# Tuning a nanobody against 7,8-dihydroneopterin aldolase

The starting design is a 125-residue nanobody lying across a mostly helical face of 7,8-dihydroneopterin aldolase from a Flavobacteriales bacterium. All structures and binding outcomes here are computed, not measured.

Target sequence: MGKINLRNLRFYSFHGCFDEETKIGSKYLVDVCVEGDFKVAEKKDKLDQTVDYVELSDIVALEMNIPSKLIEHVANRVLNAVLNRWKKIKVATITIKKLNPPMNEYVESVDYTISLNQSTFK

Starting design: QVQLVESGGGSVQAGGSLRLSCAASGRINSSYHMAWFRQAPGKERENVAVILARTGYTYYAESVKGRFTISRDNAKNTVYLQMNSLKPEDTAVYYCAAFPSASSSGSYANFKFYWGQGTQVTVSS

Backbone model:
Amino acid sequence: MGKINLRNLRFYSFHGCFDEETKIGSKYLVDVCVEGDFKVAEKKDKLDQTVDYVELSDIVALEMNIPSKLIEHVANRVLNAVLNRWKKIKVATITIKKLNPPMNEYVESVDYTISLNQSTFK
Amino acid sequence: QVQLVESGGGSVQAGGSLRLSCAASGRINSSYHMAWFRQAPGKERENVAVILARTGYTYYAESVKGRFTISRDNAKNTVYLQMNSLKPEDTAVYYCAAFPSASSSGSYANFKFYWGQGTQVTVSS
């Protein structure tokens, strides 16, 4: 089983429940990992046998640009889109990190991580 | 300096068809993802269809899958939404949207969708 990782994709997006978050926006870092059987791509050097990571990043960017109240909802949208796009992915994992969240504490970031299996996602 | 102009909206009976067009001007080219959104009265704007810039891959909201088709004509800088088997639930203002591909973006992608003005689609029962 091979893994393709996109690390620290950088977005400025408008997710959240507060007017400051939805009007001013925040910085986000996104990691995506897709796991599947890429043996044919490894041996045959064929792009259609793997996950094109440029297209993967485009899907993440599109979903990150649709504002939502919860980063959990965004994470779910991204994984559903990725799993629908490539049926050979067996597991997809995303972490969405919101930098400098509007809190009273000295927290640098809040993140959400979820994995979905191709066999159980809908 | 990007402008999107929708056309093709109107009234149609349930089961009918309409084709929306979105003419793009300015610096929109094959590097931009294109999408259609819609907003019914009292509801939030929702994504209906997307066509990705580089690969031309399309995907759709579940509620329209199999009935709507997004396409683009790069020579005319135009995106289309073919809407078949229309239902009263499809009644909404339809918006064309564009945003740059991640492969053409900077370090922190600070992009908003470029939006058209919208075109009304009304489906009567």

Numbering is sequential along each chain rather than by an antibody scheme, and residues are the binder's unless marked as the target's. CDR2 meets target D52, E55 and R85, while CDR3 reaches the target strand at R10 to Y12. V50, Y59, F99 and F113 gather around target L62.

## Variant 1: Y108W and A109I

Y108 rests against target R10, F11, K27 and L29, and A109 pairs its backbone with target R10 and Y12. Together, Y108W and A109I make predicted binding little different, so neither is kept.

W108 has the same neighbours, and I109 keeps the pairing while adding target F11. This patch seems to tolerate extra nonpolar bulk.

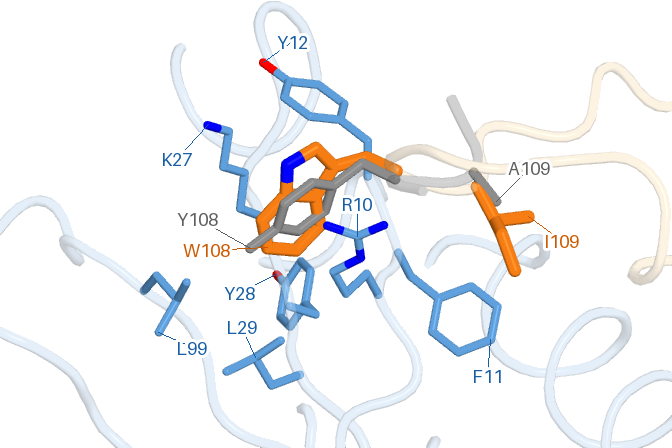
Y108W and A109I near target R10, F11, Y12, K27 and L29, with old side chains gray, new ones orange and target residues blue. In every panel, a dashed line is a polar contact in that particular model; the text counts only contacts that most of the models share.

## Variant 2: R54A, Y57R and F111I

R54 forms a salt bridge with target D52, Y57 meets target R85, and F111 covers target A61 and N65. The model suggests that R54A, Y57R and F111I leave affinity lower than before.

The variant cannot be placed reliably. Removing a salt bridge and setting arginine beside arginine are both plausible costs.

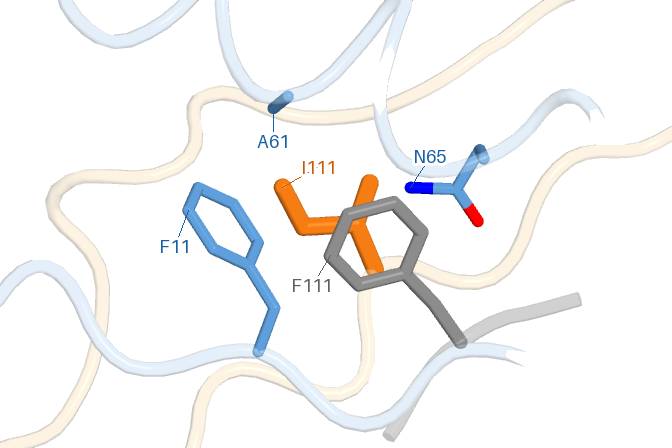
F111I beside target F11, A61 and N65.

## Variant 3: T55I and S103E

T55 leans on target E55, while S103 has no consistent partner. Carrying T55I and S103E, the nanobody is predicted to be a weaker binder than the running best.

Its position is uncertain. Isoleucine removes a hydroxyl near a carboxylate, and glutamate may be repelled by this acidic face.

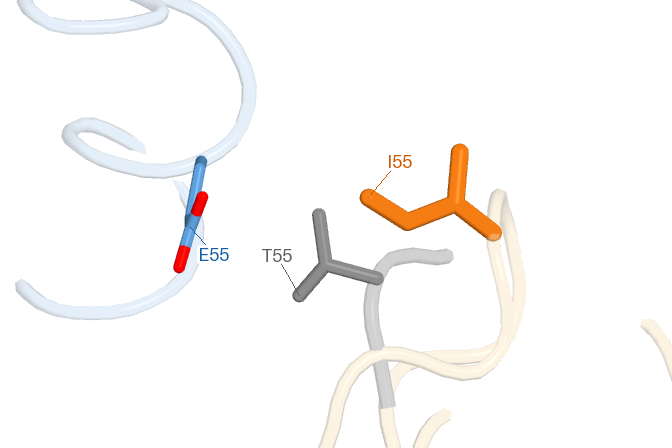
T55I beside target E55.

## Variant 4: T55V and A109E

T55 contacts target E55, and A109 hydrogen-bonds to the target strand. Grafting T55V and A109E onto the running best greatly loosens its modelled grip.

No dependable arrangement emerges. A charge near target F11 may be costly, though the lost threonine hydroxyl could also matter.

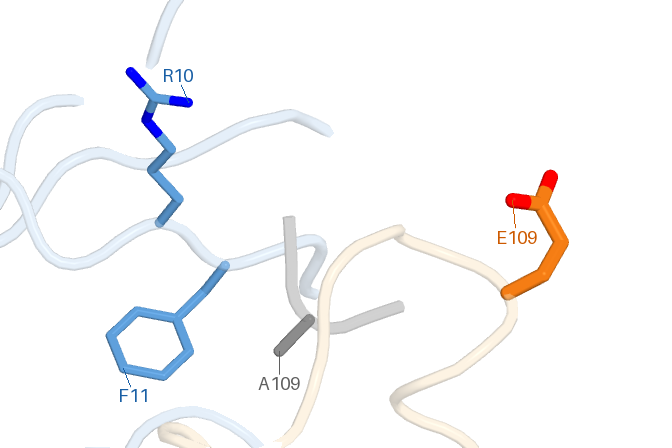
A109E, laid onto the earlier design's pose, beside target R10 and F11.

## Variant 5: H33N and F111L

H33, in CDR1, sits against target D58, and F111 against target A61 and N65. Following H33N and F111L, the nanobody is predicted to bind far more strongly, and it becomes the running best.

N33 adds a hydrogen bond to target D58, whereas L111 only grazes target A61. An amide suits a carboxylate partner, and the smaller leucine may let CDR3 settle differently, but neither change is tested alone.

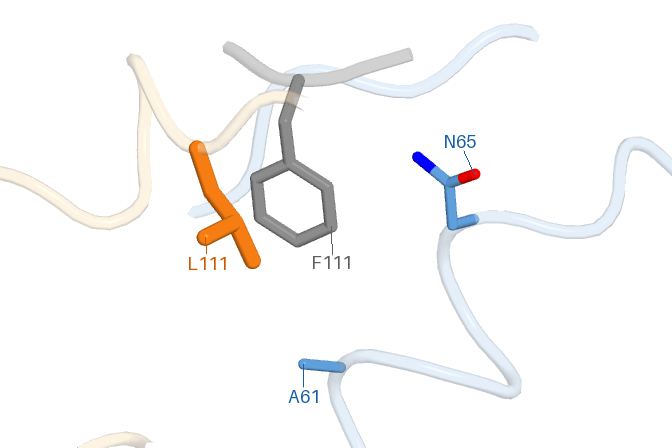
F111L beside target A61 and N65.

## Variant 6: V50Q, Y57I and S101G

V50 touches target L62, Y57 meets target R85, and S101 hydrogen-bonds to target D58. V50Q, Y57I and S101G make computed binding much weaker.

With no trustworthy structure, the reasons are conjectural: glutamine brings polarity to a leucine, isoleucine removes an aromatic face, and glycine gives up a hydroxyl.

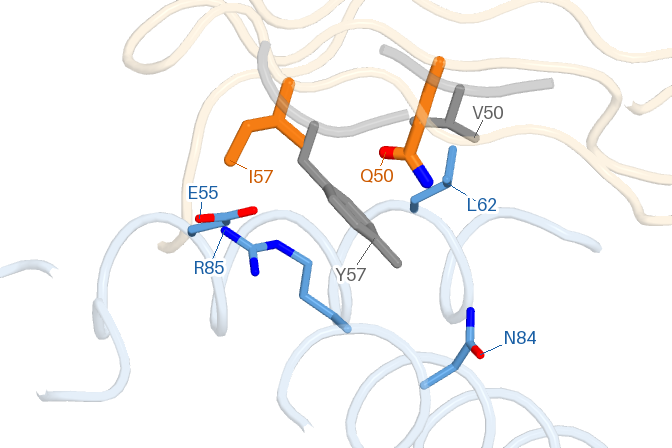
Y57I and V50Q near target E55, L62, N84 and R85.

## Variant 7: F99K and A102L

F99 lies against target D58 and L62, and the A102 backbone bonds to target D58. The model suggests that F99K and A102L lower affinity.

K99 reaches target A61, L62 and N65, and L102 adds target V54. However, V50 leaves target L62 and A109 loses its bond to target R10. A partly buried lysine charge may outweigh the new packing.

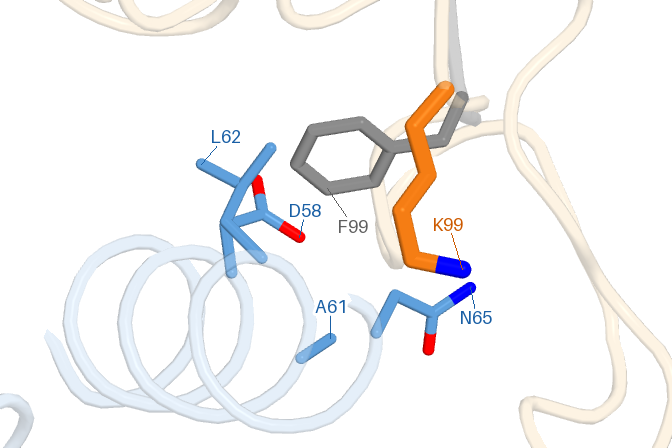
F99K among target D58, A61, L62 and N65.

## Variant 8: R54K, T55E and L111Y

R54 pairs with target D52, T55 now hydrogen-bonds to target E55, and L111 skims target A61. With R54K, T55E and L111Y, the nanobody is expected to be a far weaker binder than the running best.

Its placement is unresolved. Repulsion between the new glutamate and target E55 is one likely contributor.

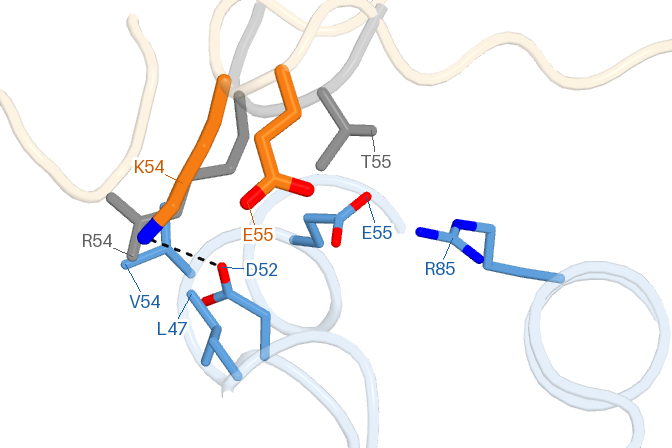
R54K and T55E near target D52, V54 and E55.

## Variant 9: R54Y, T55Q and A102Q

R54, T55 and A102 engage target D52, E55 and D58, respectively. Grafting R54Y, T55Q and A102Q onto the running best sharply weakens its predicted hold.

Y54 hydrogen-bonds to target D52, Q55 merely brushes target L47, and Q102 adds target S57. Neutral tyrosine probably cannot replace the salt bridge, and the bond from position 55 to target E55 is gone too.

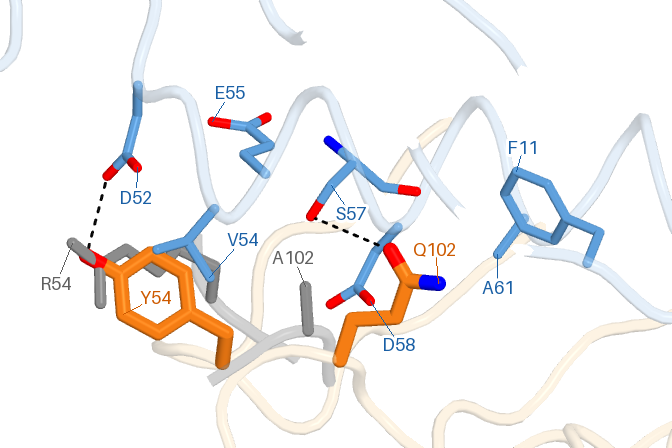
R54Y and A102Q near target D52, V54, S57 and D58.

## Variant 10: F99L, Y108F and A109L

F99 touches target D58 and L62, Y108 now lies on target L9 and F11, and A109 bonds to the backbone of target R10. Following F99L, Y108F and A109L, modelled binding is stronger, and all three join the running best.

L99 fits against target A61, L62 and N65, the neighbours K99 had, but without a charge. F108 keeps its partners, and L109 trades the backbone bond for packing against target R10 and F11. Better nonpolar fit may explain the gain, which comes even though N33 loses its hydrogen bond.

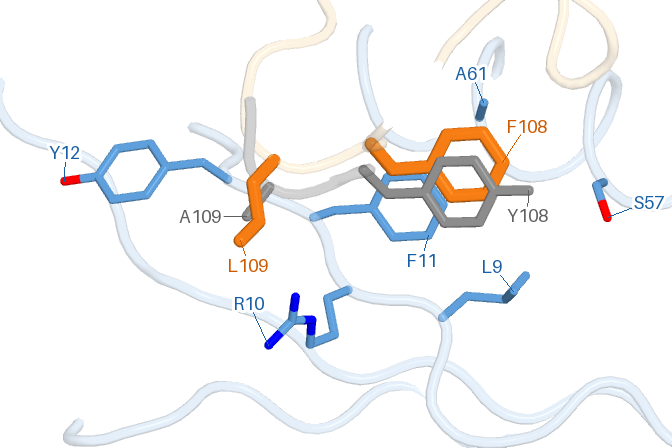
Y108F and A109L beside target L9, R10, F11 and Y12.

## Variant 11: Y59E, F108H and F113L

Y59 now hydrogen-bonds to target E63, F108 covers target L9 and F11, and F113 meets target L62 and N65. Y59E, F108H and F113L make predicted binding far weaker.

E59 touches target N84 instead, H108 exchanges target L9 for target S57 and A61, and L113 loses target L62. Acid repulsion and poorer hydrophobic cover probably both contribute.

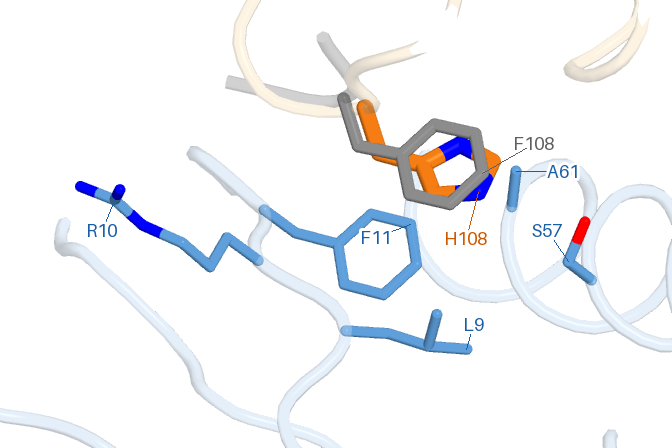
F108H near target L9, F11, S57 and A61.

## Variant 12: T55S and F108Y

T55 bonds to target E55, and F108 rests on target L9 and F11. The model suggests that T55S and F108Y leave affinity about where it was, so the running best stands.

S55 still hydrogen-bonds to target E55, and Y108 keeps the ring's contacts while bonding to target S57. Both changes appear to preserve the useful chemistry.

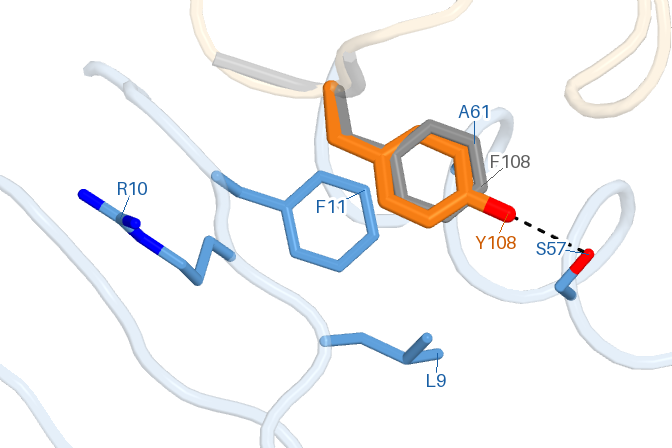
F108Y near target L9, F11, S57 and A61.

## Variant 13: L99I and A102M

L99 contacts target A61, L62 and N65, and A102 meets target S57 and D58. Carrying L99I and A102M, the nanobody is predicted to bind far less well than the running best.

M102 gains target F11 and A61, but I99 hardly reaches target L62, which F113 also loses. Isoleucine branches closer to the backbone and may fit poorly, or methionine may displace the loop.

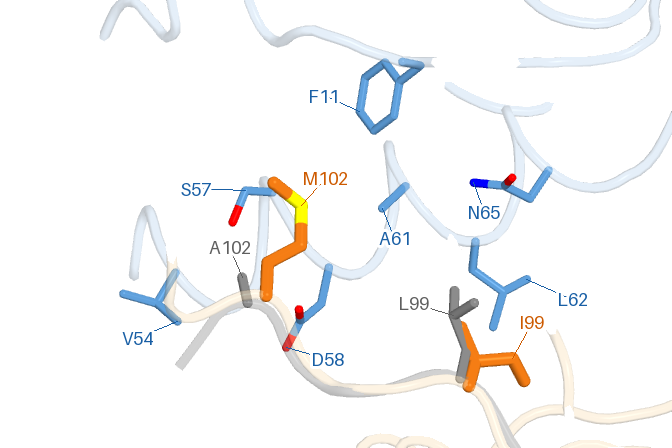
A102M and L99I near target F11, S57, D58, A61 and L62.

## Variant 14: N33L, Y57S and F113A

N33 touches target D58, Y57 engages target N84 and R85, and F113 covers target L62 and N65. Grafting N33L, Y57S and F113A onto the running best greatly loosens its computed grip.

The binder shifts. L33 spreads over target D58, A61 and L62, but the binder's S57 only grazes target E55, and A113 has no stable partner. Losing both aromatic rings probably removes important support.

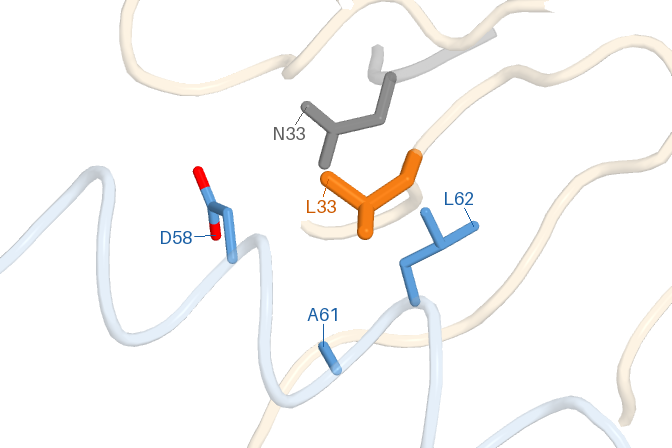
N33L beside target D58, A61 and L62.

## Variant 15: T55S, Y57T and F113Y

T55 bonds to target E55 and Y57 to the backbone of target N84, while F113 lies on target L62 and N65. Following T55S, Y57T and F113Y, the nanobody is expected to bind much more weakly.

S55 and T57 both bond to target E55, and Y113 to the backbone of target L62, yet the target N84 bond disappears and R54 loses some packing. Since T55S is tolerated alongside F108Y, suspicion falls on the other two changes, though the contacts do not clearly explain so large a loss.

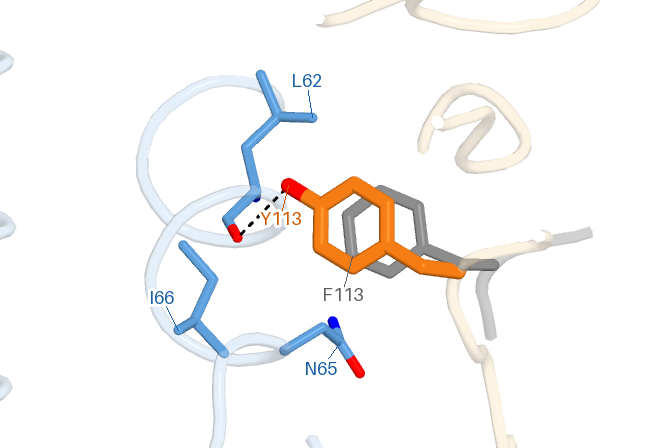
F113Y beside target L62, N65 and I66.

## The resulting design: H33N, F99L, Y108F, A109L and F111L

The best design is variant 10, which inherits the changes of variant 5. It is predicted to bind far better than the start, with a confidently modelled interface.

Final sequence: QVQLVESGGGSVQAGGSLRLSCAASGRINSSYNMAWFRQAPGKERENVAVILARTGYTYYAESVKGRFTISRDNAKNTVYLQMNSLKPEDTAVYYCAALPSASSSGSFLNLKFYWGQGTQVTVSS

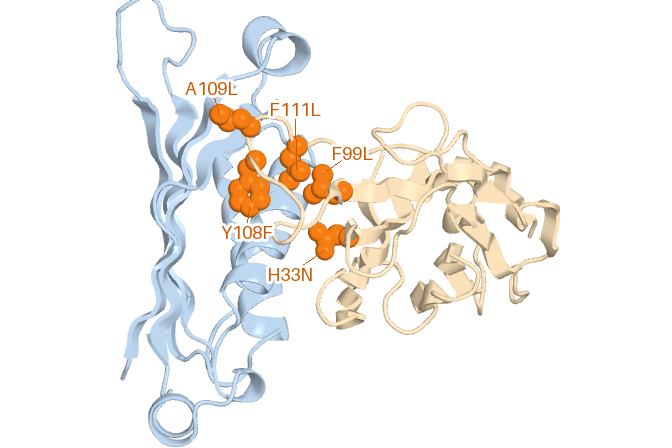
The whole complex, with the target pale blue, the binder pale orange and side chains that differ from the start as orange spheres.

## What this target wants

Along the target's acidic residues, the predictions favor a positive charge and hydrogen-bond donors: R54 for target D52, a small hydroxyl at 55 for target E55, N33 and S101 near target D58, and Y59 for target E63. They also favor keeping Y57 against target N84 and R85.

Around target L62, they favor nonpolar V50, L99 and F113. The target strand suits an aromatic ring at 108 and a nonpolar residue at 109. Leucine at 111 accompanies a large predicted gain despite making little contact.

The predictions discourage glutamate at 55, 59, 103 or 109, lysine at 99, bulk at 102, and replacing R54, Y57 or F113. Each of these lessons is inferred from changes made in combination.